The target is a hyaluronidase from Onchocerca ochengi. Its site comprises a helical face bearing leucine and tyrosine side chains, bordered by loops with aromatic and charged residues.

Target sequence: MKNLYFSRIGRLYKEVDALFPSIYIPHRGSNVTSCLYVASVLLEAGRCAKKRSPEIPIYPYVGFEYFPINLTNPFYTRRDLRSSLGQAFYVGAEGSIIWSTSKNMTERCSGIADYVDKYLGPEIANLANLTSTKTANTTESFCQKWNVTMESEF

Starting 94-residue minibinder: SSEAELTEVEQELFALLAQGGIKVTDADLAELRRLKAEAERNLRAATTPEDRDEWRMVARYAENLIRVIAELLERRRTGKGIGKATLSDYGYRN

Modelled complex:
């Protein structure tokens, strides 16, 4: 069973049966930068996975907090959650591993629970609904779809 | 330089940028350069392996974006164009 918390293993992909790219967004970037970063990681992971026969699955590690952790407002905006977790759904990753550091968890736990209940959980449900129709929507640029001025809800 | 010198990832990122509506600027590049410098300072000051790994991730994030965005902005400035990059839908096999 794969550990849900782990450090990055690096790119030893020719010795494993799956890829676990890290797509953490550490900085509240402007505009499109977060989406481009995640796209670059996922594109490279996809290229590596396709070089295997049969093609191996991809399970990205996804965060939901910017670094360094700011106890006042550490959480991804909707745009950045879509730029990370949303792109993983878009490219057809077999699943995602949602991760958070254990640092200062006593102080952070109630805020995390609130974010999961109000924002992360509902967004996962929204993404699952969108992927049920992704065949009809595969012609749109991923970053363009999520990059347009994201209104506001976070 | 030729298009053969761009990596496949860089070509696909240029395709994403070339689809229109999405703009990056010199201000974005400047912000990323400041972030990289901050991350490198904090990496050198970090006292735990976990903190070093985290700041290394921030530095890698910034450096990857700087490379792509700086090249794009240079091509726009000189008129060399982006080329006819094609967005690869590598995650959707159907």
């Amino acid at each position: 069973m794969k550990n849900l918390y782990f450090s990055r293993i690096g790119r030893l992909y020719k010795e494993v049966d799956a890829l676990f790219p890290s797509i953490y967004i550490p900085h509240r970037g402007s505009n499109v930068t977060s989406c481009l970063y995640v796209a670059s990681v996922l594109l490279e992971a996809g290229r590596c996975a396709k070089k295997r026969s049969p093609e191996i699955p991809i399970y990205p590690y996804v965060g939901f907090e910017y670094f360094p952790i700011n106890l006042t407002n550490p959480f991804y905006t909707r745009r950045d959650l879509r730029s990370s977790l949303g792109q993983a759904f878009y490219v057809g990753a077999e699943g995602s591993i949602i991760w958070s550091t254990s640092k200062n968890m006593t102080e952070r736990c109630s805020g995390i629970a609130d974010y999961v209940d109000k924002y992360l959980g509902p967004e996962i449900a929204n993404l699952a609904n969108l992927t049920s129709t992704k065949t009809a929507n595969t012609t749109e640029s991923f970053c363009q779809k999520w990059n347009v001025t994201m209104e506001s809800e976070f | 330089s030729s298009e053969a010198e761009l990596t496949e990832v860089e070509q696909e990122l240029f395709a994403l940028l070339a689809q229109g509506g999405i703009k990056v600027t010199d201000a974005d590049l400047a912000e990323l350069r400041r972030l990289k410098a901050e991350a490198e300072r904090n990496l050198r000051a970090a006292t735990t392996p976990e903190d070093r790994d985290e700041w290394r991730m921030v530095a890698r994030y910034a450096e990857n974006l700087i490379r792509v965005i700086a090249e794009l902005l240079e091509r726009r400035r000189t008129g060399k164009g982006i080329g006819k990059a094609t967005l690869s839908d590598y995650g959707y096999r159907n």

All structures and binding effects here are computed, not measured. Each mutant is made from and compared with the reference, the best design so far. Replacements are always in the binder.

## Mutant 1

What do L13I, L35H, L65I and R93E do to the starting design? They are predicted to diminish binding. Binder L13 and L65 flank target L36, L35 meets target H27, and R93 pairs with target E55. Altered branching or the reversed charge may be responsible, but no reliable pose emerges to check.

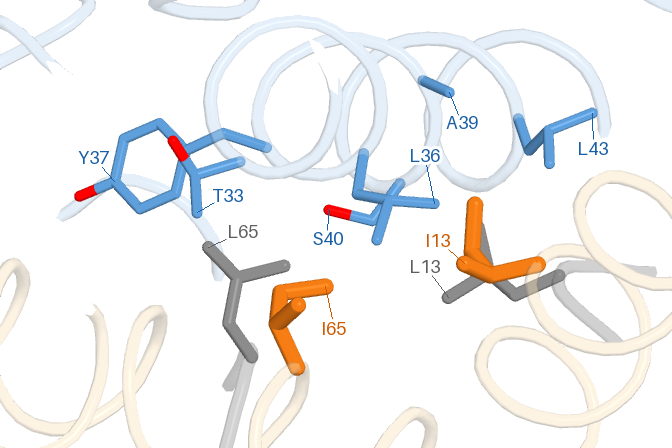
L13I and L65I near target L36, Y37 and S40, with old side chains gray, new ones orange and target residues blue. In every panel, a dashed line is a polar contact in that particular model; the text counts only contacts that most of the models share.

## Mutant 2

How do L13K, K23R, E31V and L65Q fare? This set is computed to be strongly unfavorable. Its pose is uncertain, but two interface leucines become charged or polar, and valine cannot keep binder E31's hydrogen bond to target H27.

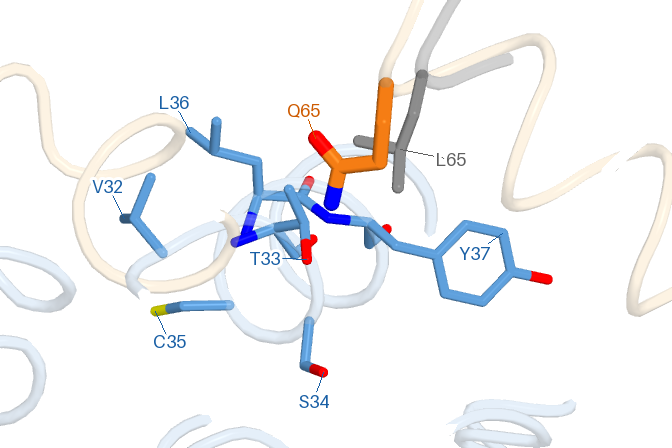
L65Q on the reference pose, near target T33, L36 and Y37.

## Mutant 3

What about L13S with E50P? Binding is predicted to diminish, with no dependable pose. Serine probably covers target L36 and S40 less well than leucine, while proline may disturb binder helix 3.

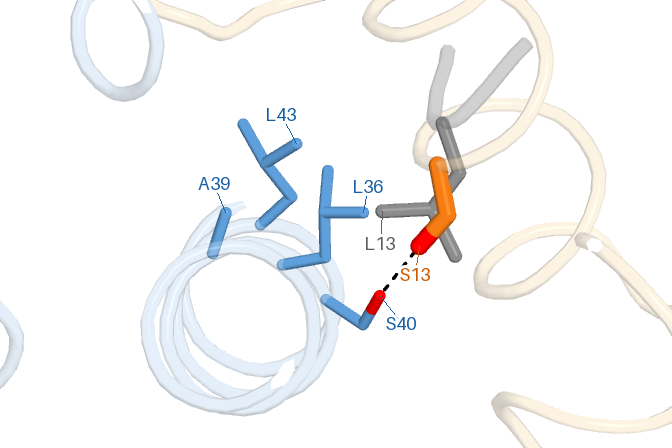
L13S beside target L36 and S40.

## Mutant 4

What follows from E12R, Y61E and R93F? The result is computed to be unfavorable. Binder Y61 lies against target P26 and Y37, where a carboxylate seems a poor substitute for a ring. Contacts with target L43 and E55 are also at stake, and the new pose is unresolved.

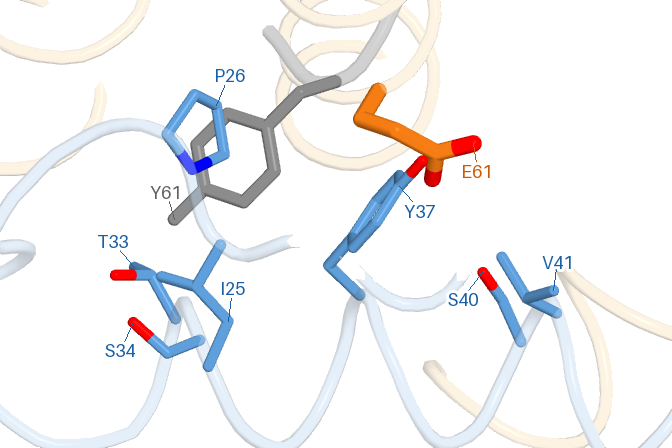
Y61E on the reference pose, near target P26 and Y37.

## Mutant 5

How does D51N with Y61L compare? It is predicted to diminish binding and cannot be placed reliably. Asparagine lacks the charge for the salt bridge to target K103, and leucine, though hydrophobic, may not fill the ring's space.

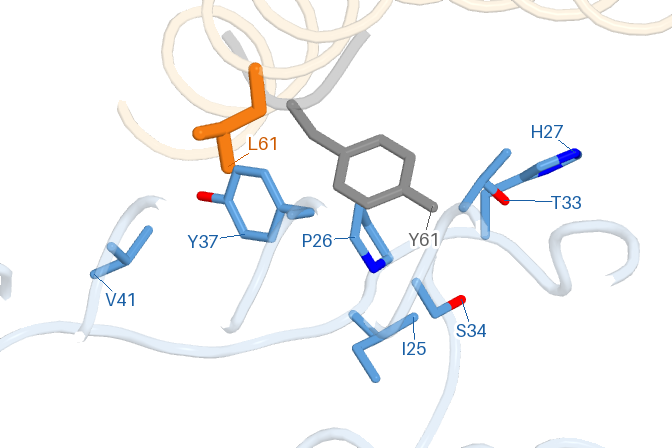
Y61L on the reference pose, near target P26 and Y37.

## Mutant 6

What do T7N and M57F bring? They are predicted to boost binding, and both enter the reference. Binder M57 touches target Y24, whereas F57 also reaches P26, Y37 and F67. A ring nestling among rings is the likely benefit, since binder position 7 makes no lasting contact in either form.

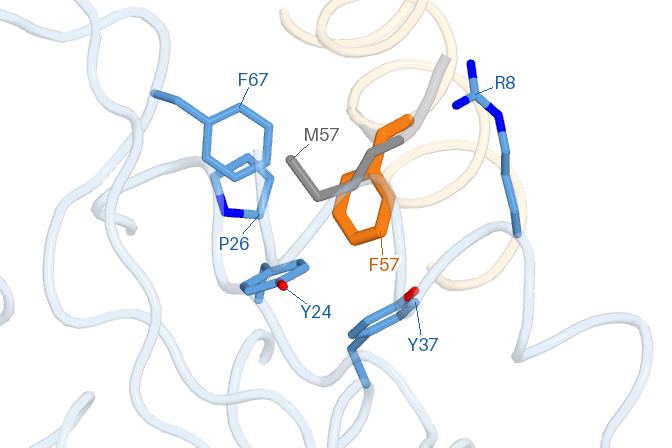
M57F among target Y24, P26, Y37 and F67.

## Mutant 7

What happens with G21S, I22V, F57M and Y61A? Together they are computed to be unfavorable. Both rings facing target P26 and Y37 disappear, and the binder sits differently, with M57 near target L19 and P21, and A61 at target S40 and V41. The rings may therefore help set its orientation.

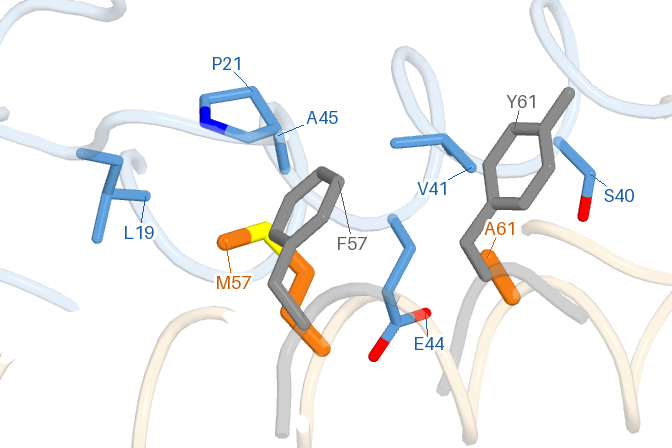
F57M and Y61A near target L19, P21, S40 and V41, with the old binder overlaid on the new pose.

## Mutant 8

Where do L16V, L35Y and L65F lead? They are predicted to diminish binding sharply, leaving no credible pose. Valine may fall short of target L36 and S141, while phenylalanine may crowd target T33 and Y37. The leucine beside target H27 changes too.

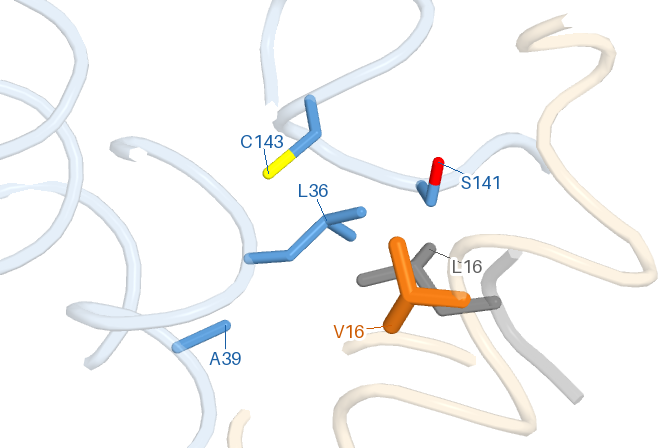
L16V on the reference pose, near target L36 and S141.

## Mutant 9

What comes of L13Y, E31K, W55R and R93M? The combination is computed to be highly unfavorable. Without a trustworthy pose, explanations are tentative: tyrosine may crowd target L36, lysine reverses the charge beside target H27, and arginine removes the ring against target P68.

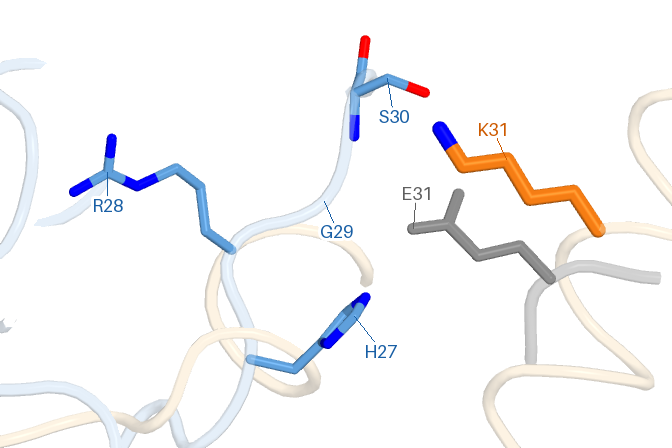
E31K on the reference pose, near target H27 and R28.

## Mutant 10

How do E54Y and V68F perform? Binding is predicted to diminish. Binder F68 gains contact with target F6 and L36, and Y54 hydrogen-bonds to the backbone of target P26 and F67. However, the salt bridge to target K103 goes, and the shifted binder loses its bond to target H27 and some packing against F67. These losses may outweigh the gains.

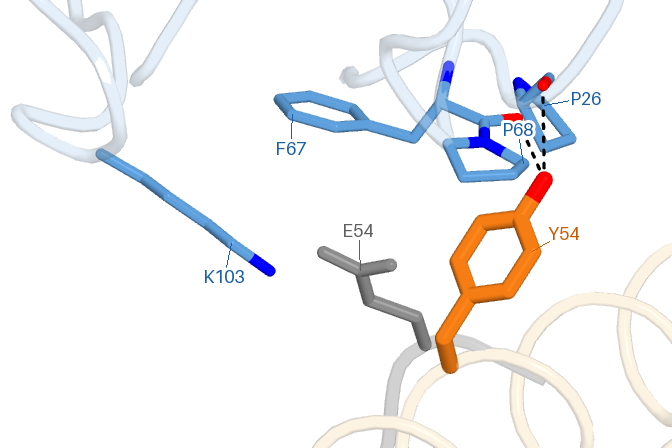
E54Y near target P26, F67 and K103.

## Mutant 11

What is the effect of E10T, G20N, L35F and V58A? It is computed to be favorable, and all four carry forward. Unlike glycine, binder N20 hydrogen-bonds to the backbone of target F142 and touches C143 and Q144. Binder F35 covers target P26 as well as H27, while A58 keeps P26 but releases F67. Better loop contacts may explain the gain, though the pose shifts and no replacement is tested alone.

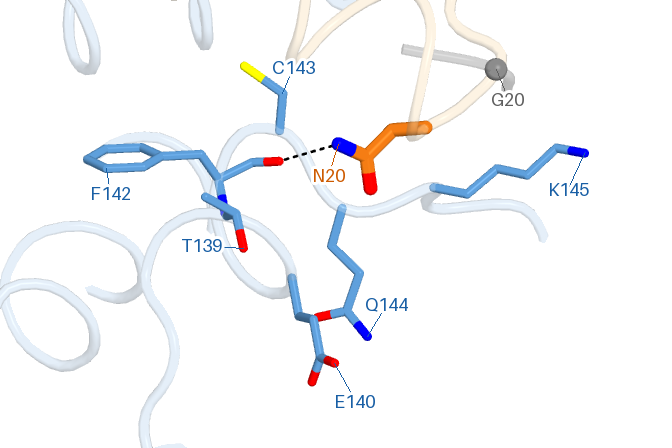
G20N near target F142, C143 and Q144, with the old binder overlaid on the new pose.

## Mutant 12

What if D28E accompanies E54Y and V68F? The trio is predicted to boost binding, giving a new reference. Binder D28 contacts target N31, but the longer E28 hydrogen-bonds to target S30 and lies along V32 and T33. In a shifted pose, Y54 meets target F67 and W99, and F68 meets target Y5, F6 and L36.

The same two rings appear in mutant 10, so their value seems to depend on context. D28E, the replacements from mutant 11, or both could make the difference.

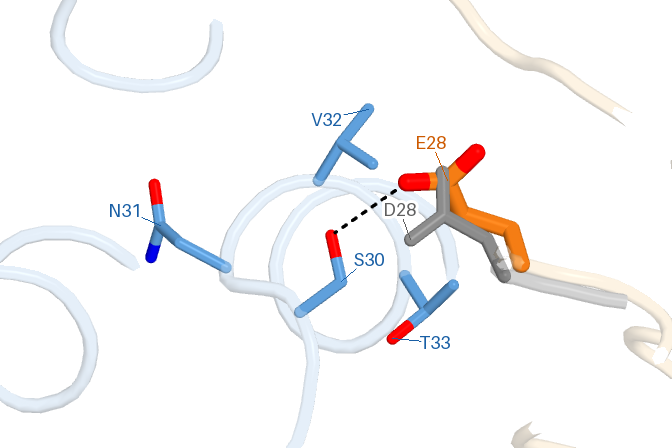
D28E beside target S30, N31, V32 and T33.

## Mutant 13

How do S1R, E28A and R93S turn out? They are computed to be very unfavorable, and the pose becomes uncertain. Binder S1 and R93 only graze the target, so losing E28's hydrogen bond and packing is the likeliest cause.

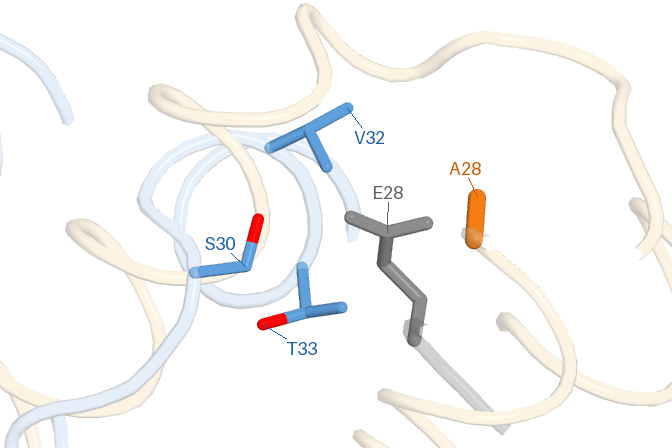
E28A on the reference pose, near target S30, V32 and T33.

## Mutant 14

What does K36L with F57M do? It is predicted to diminish binding greatly. Methionine keeps target Y24 and gains F67 but gives up P26 and Y37, and hydrogen bonds to target S30 and Y5 vanish elsewhere. This again suggests the ring matters, although K36L, without steady target contact, could act indirectly.

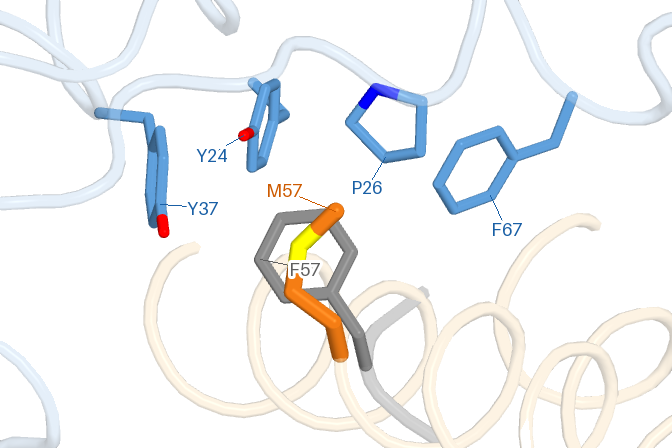
F57M among target Y24, P26, Y37 and F67.

## Mutant 15

What results from E5Q, L6P, L16W and N64Q? This mutant is computed to be unfavorable. Binder positions 5 and 6 release target N3, and position 64 leaves target Y5 and F6. The bulky W16 meets target E140 and C143 instead of F142, perhaps driving the accompanying shift in pose.

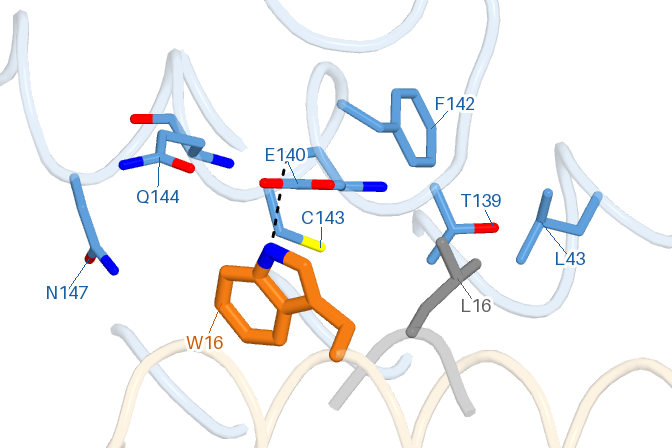
L16W near target E140, F142 and C143.

## Mutant 16

And N7S, F35Y and F68V? They are predicted to diminish binding. Binder Y35 retains target P26 and H27, but S7 loses target L4, and V68 loses target Y5, F6 and L36. The contacts point more to the shortened side chains than to the added hydroxyl.

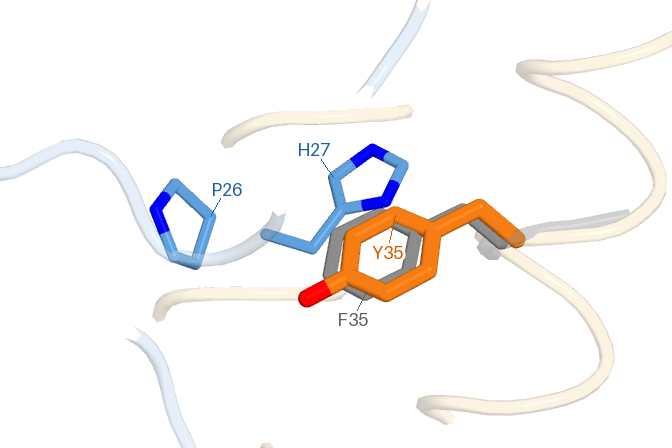
F35Y beside target P26 and H27.

## Mutant 17

How do E5G, V9T, E31Y and E71F compare? They are computed to be markedly unfavorable, with no convincing pose. The three glutamates make hydrogen bonds with target N3, S30 and Y5, which may be disrupted, and threonine adds polarity beside target L43.

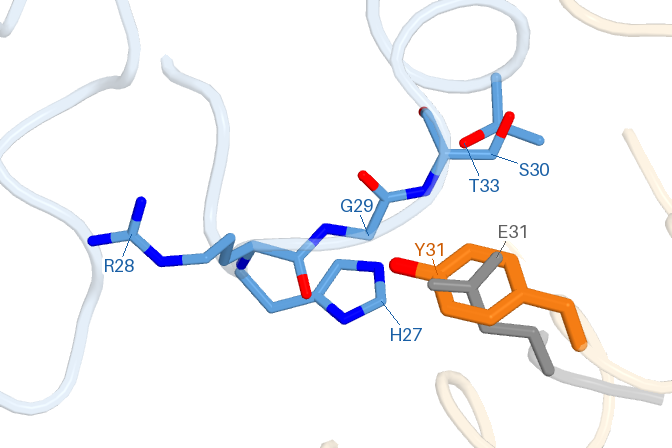
E31Y on the reference pose, near target H27, G29 and S30.

## What this target wants

Mutant 12 is the best design overall, with a confidently modelled interface, and is computed to be far more favorable than the start. It carries T7N, E10T, G20N, D28E, L35F, E54Y, M57F, V58A and V68F.

Final sequence: SSEAELNEVTQELFALLAQNGIKVTDAELAELRRFKAEAERNLRAATTPEDRDYWRFAARYAENLIRFIAELLERRRTGKGIGKATLSDYGYRN

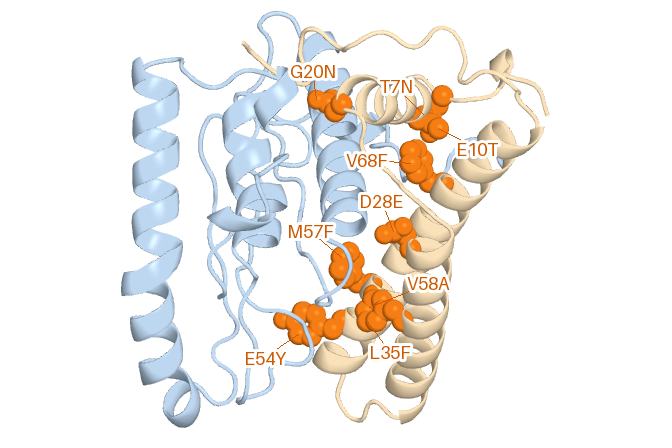
The final complex, with the target pale blue, the binder pale orange and changed side chains as orange spheres.

The predictions favor aromatic rings at binder positions 57 and 61 against target P26 and Y37, with F57 the best supported. Binder F35 adjoins this patch. In the final context, they also favor Y54 against target F67 and W99, and F68 against target Y5 and F6. Leucines at binder positions 13 and 65 cover the target helix, while L16 and N20 meet target F142.

At the polar edges, the favored design has E28 and E31 hydrogen-bonding to target S30, and D51 pairing with target K103. The predictions discourage polar or bulkier substitutes for those leucines, removing the central rings, trimming E28 to alanine, and loosening contact with the target's N-terminal segment. Because every mutant combines replacements, each single-position preference remains an inference.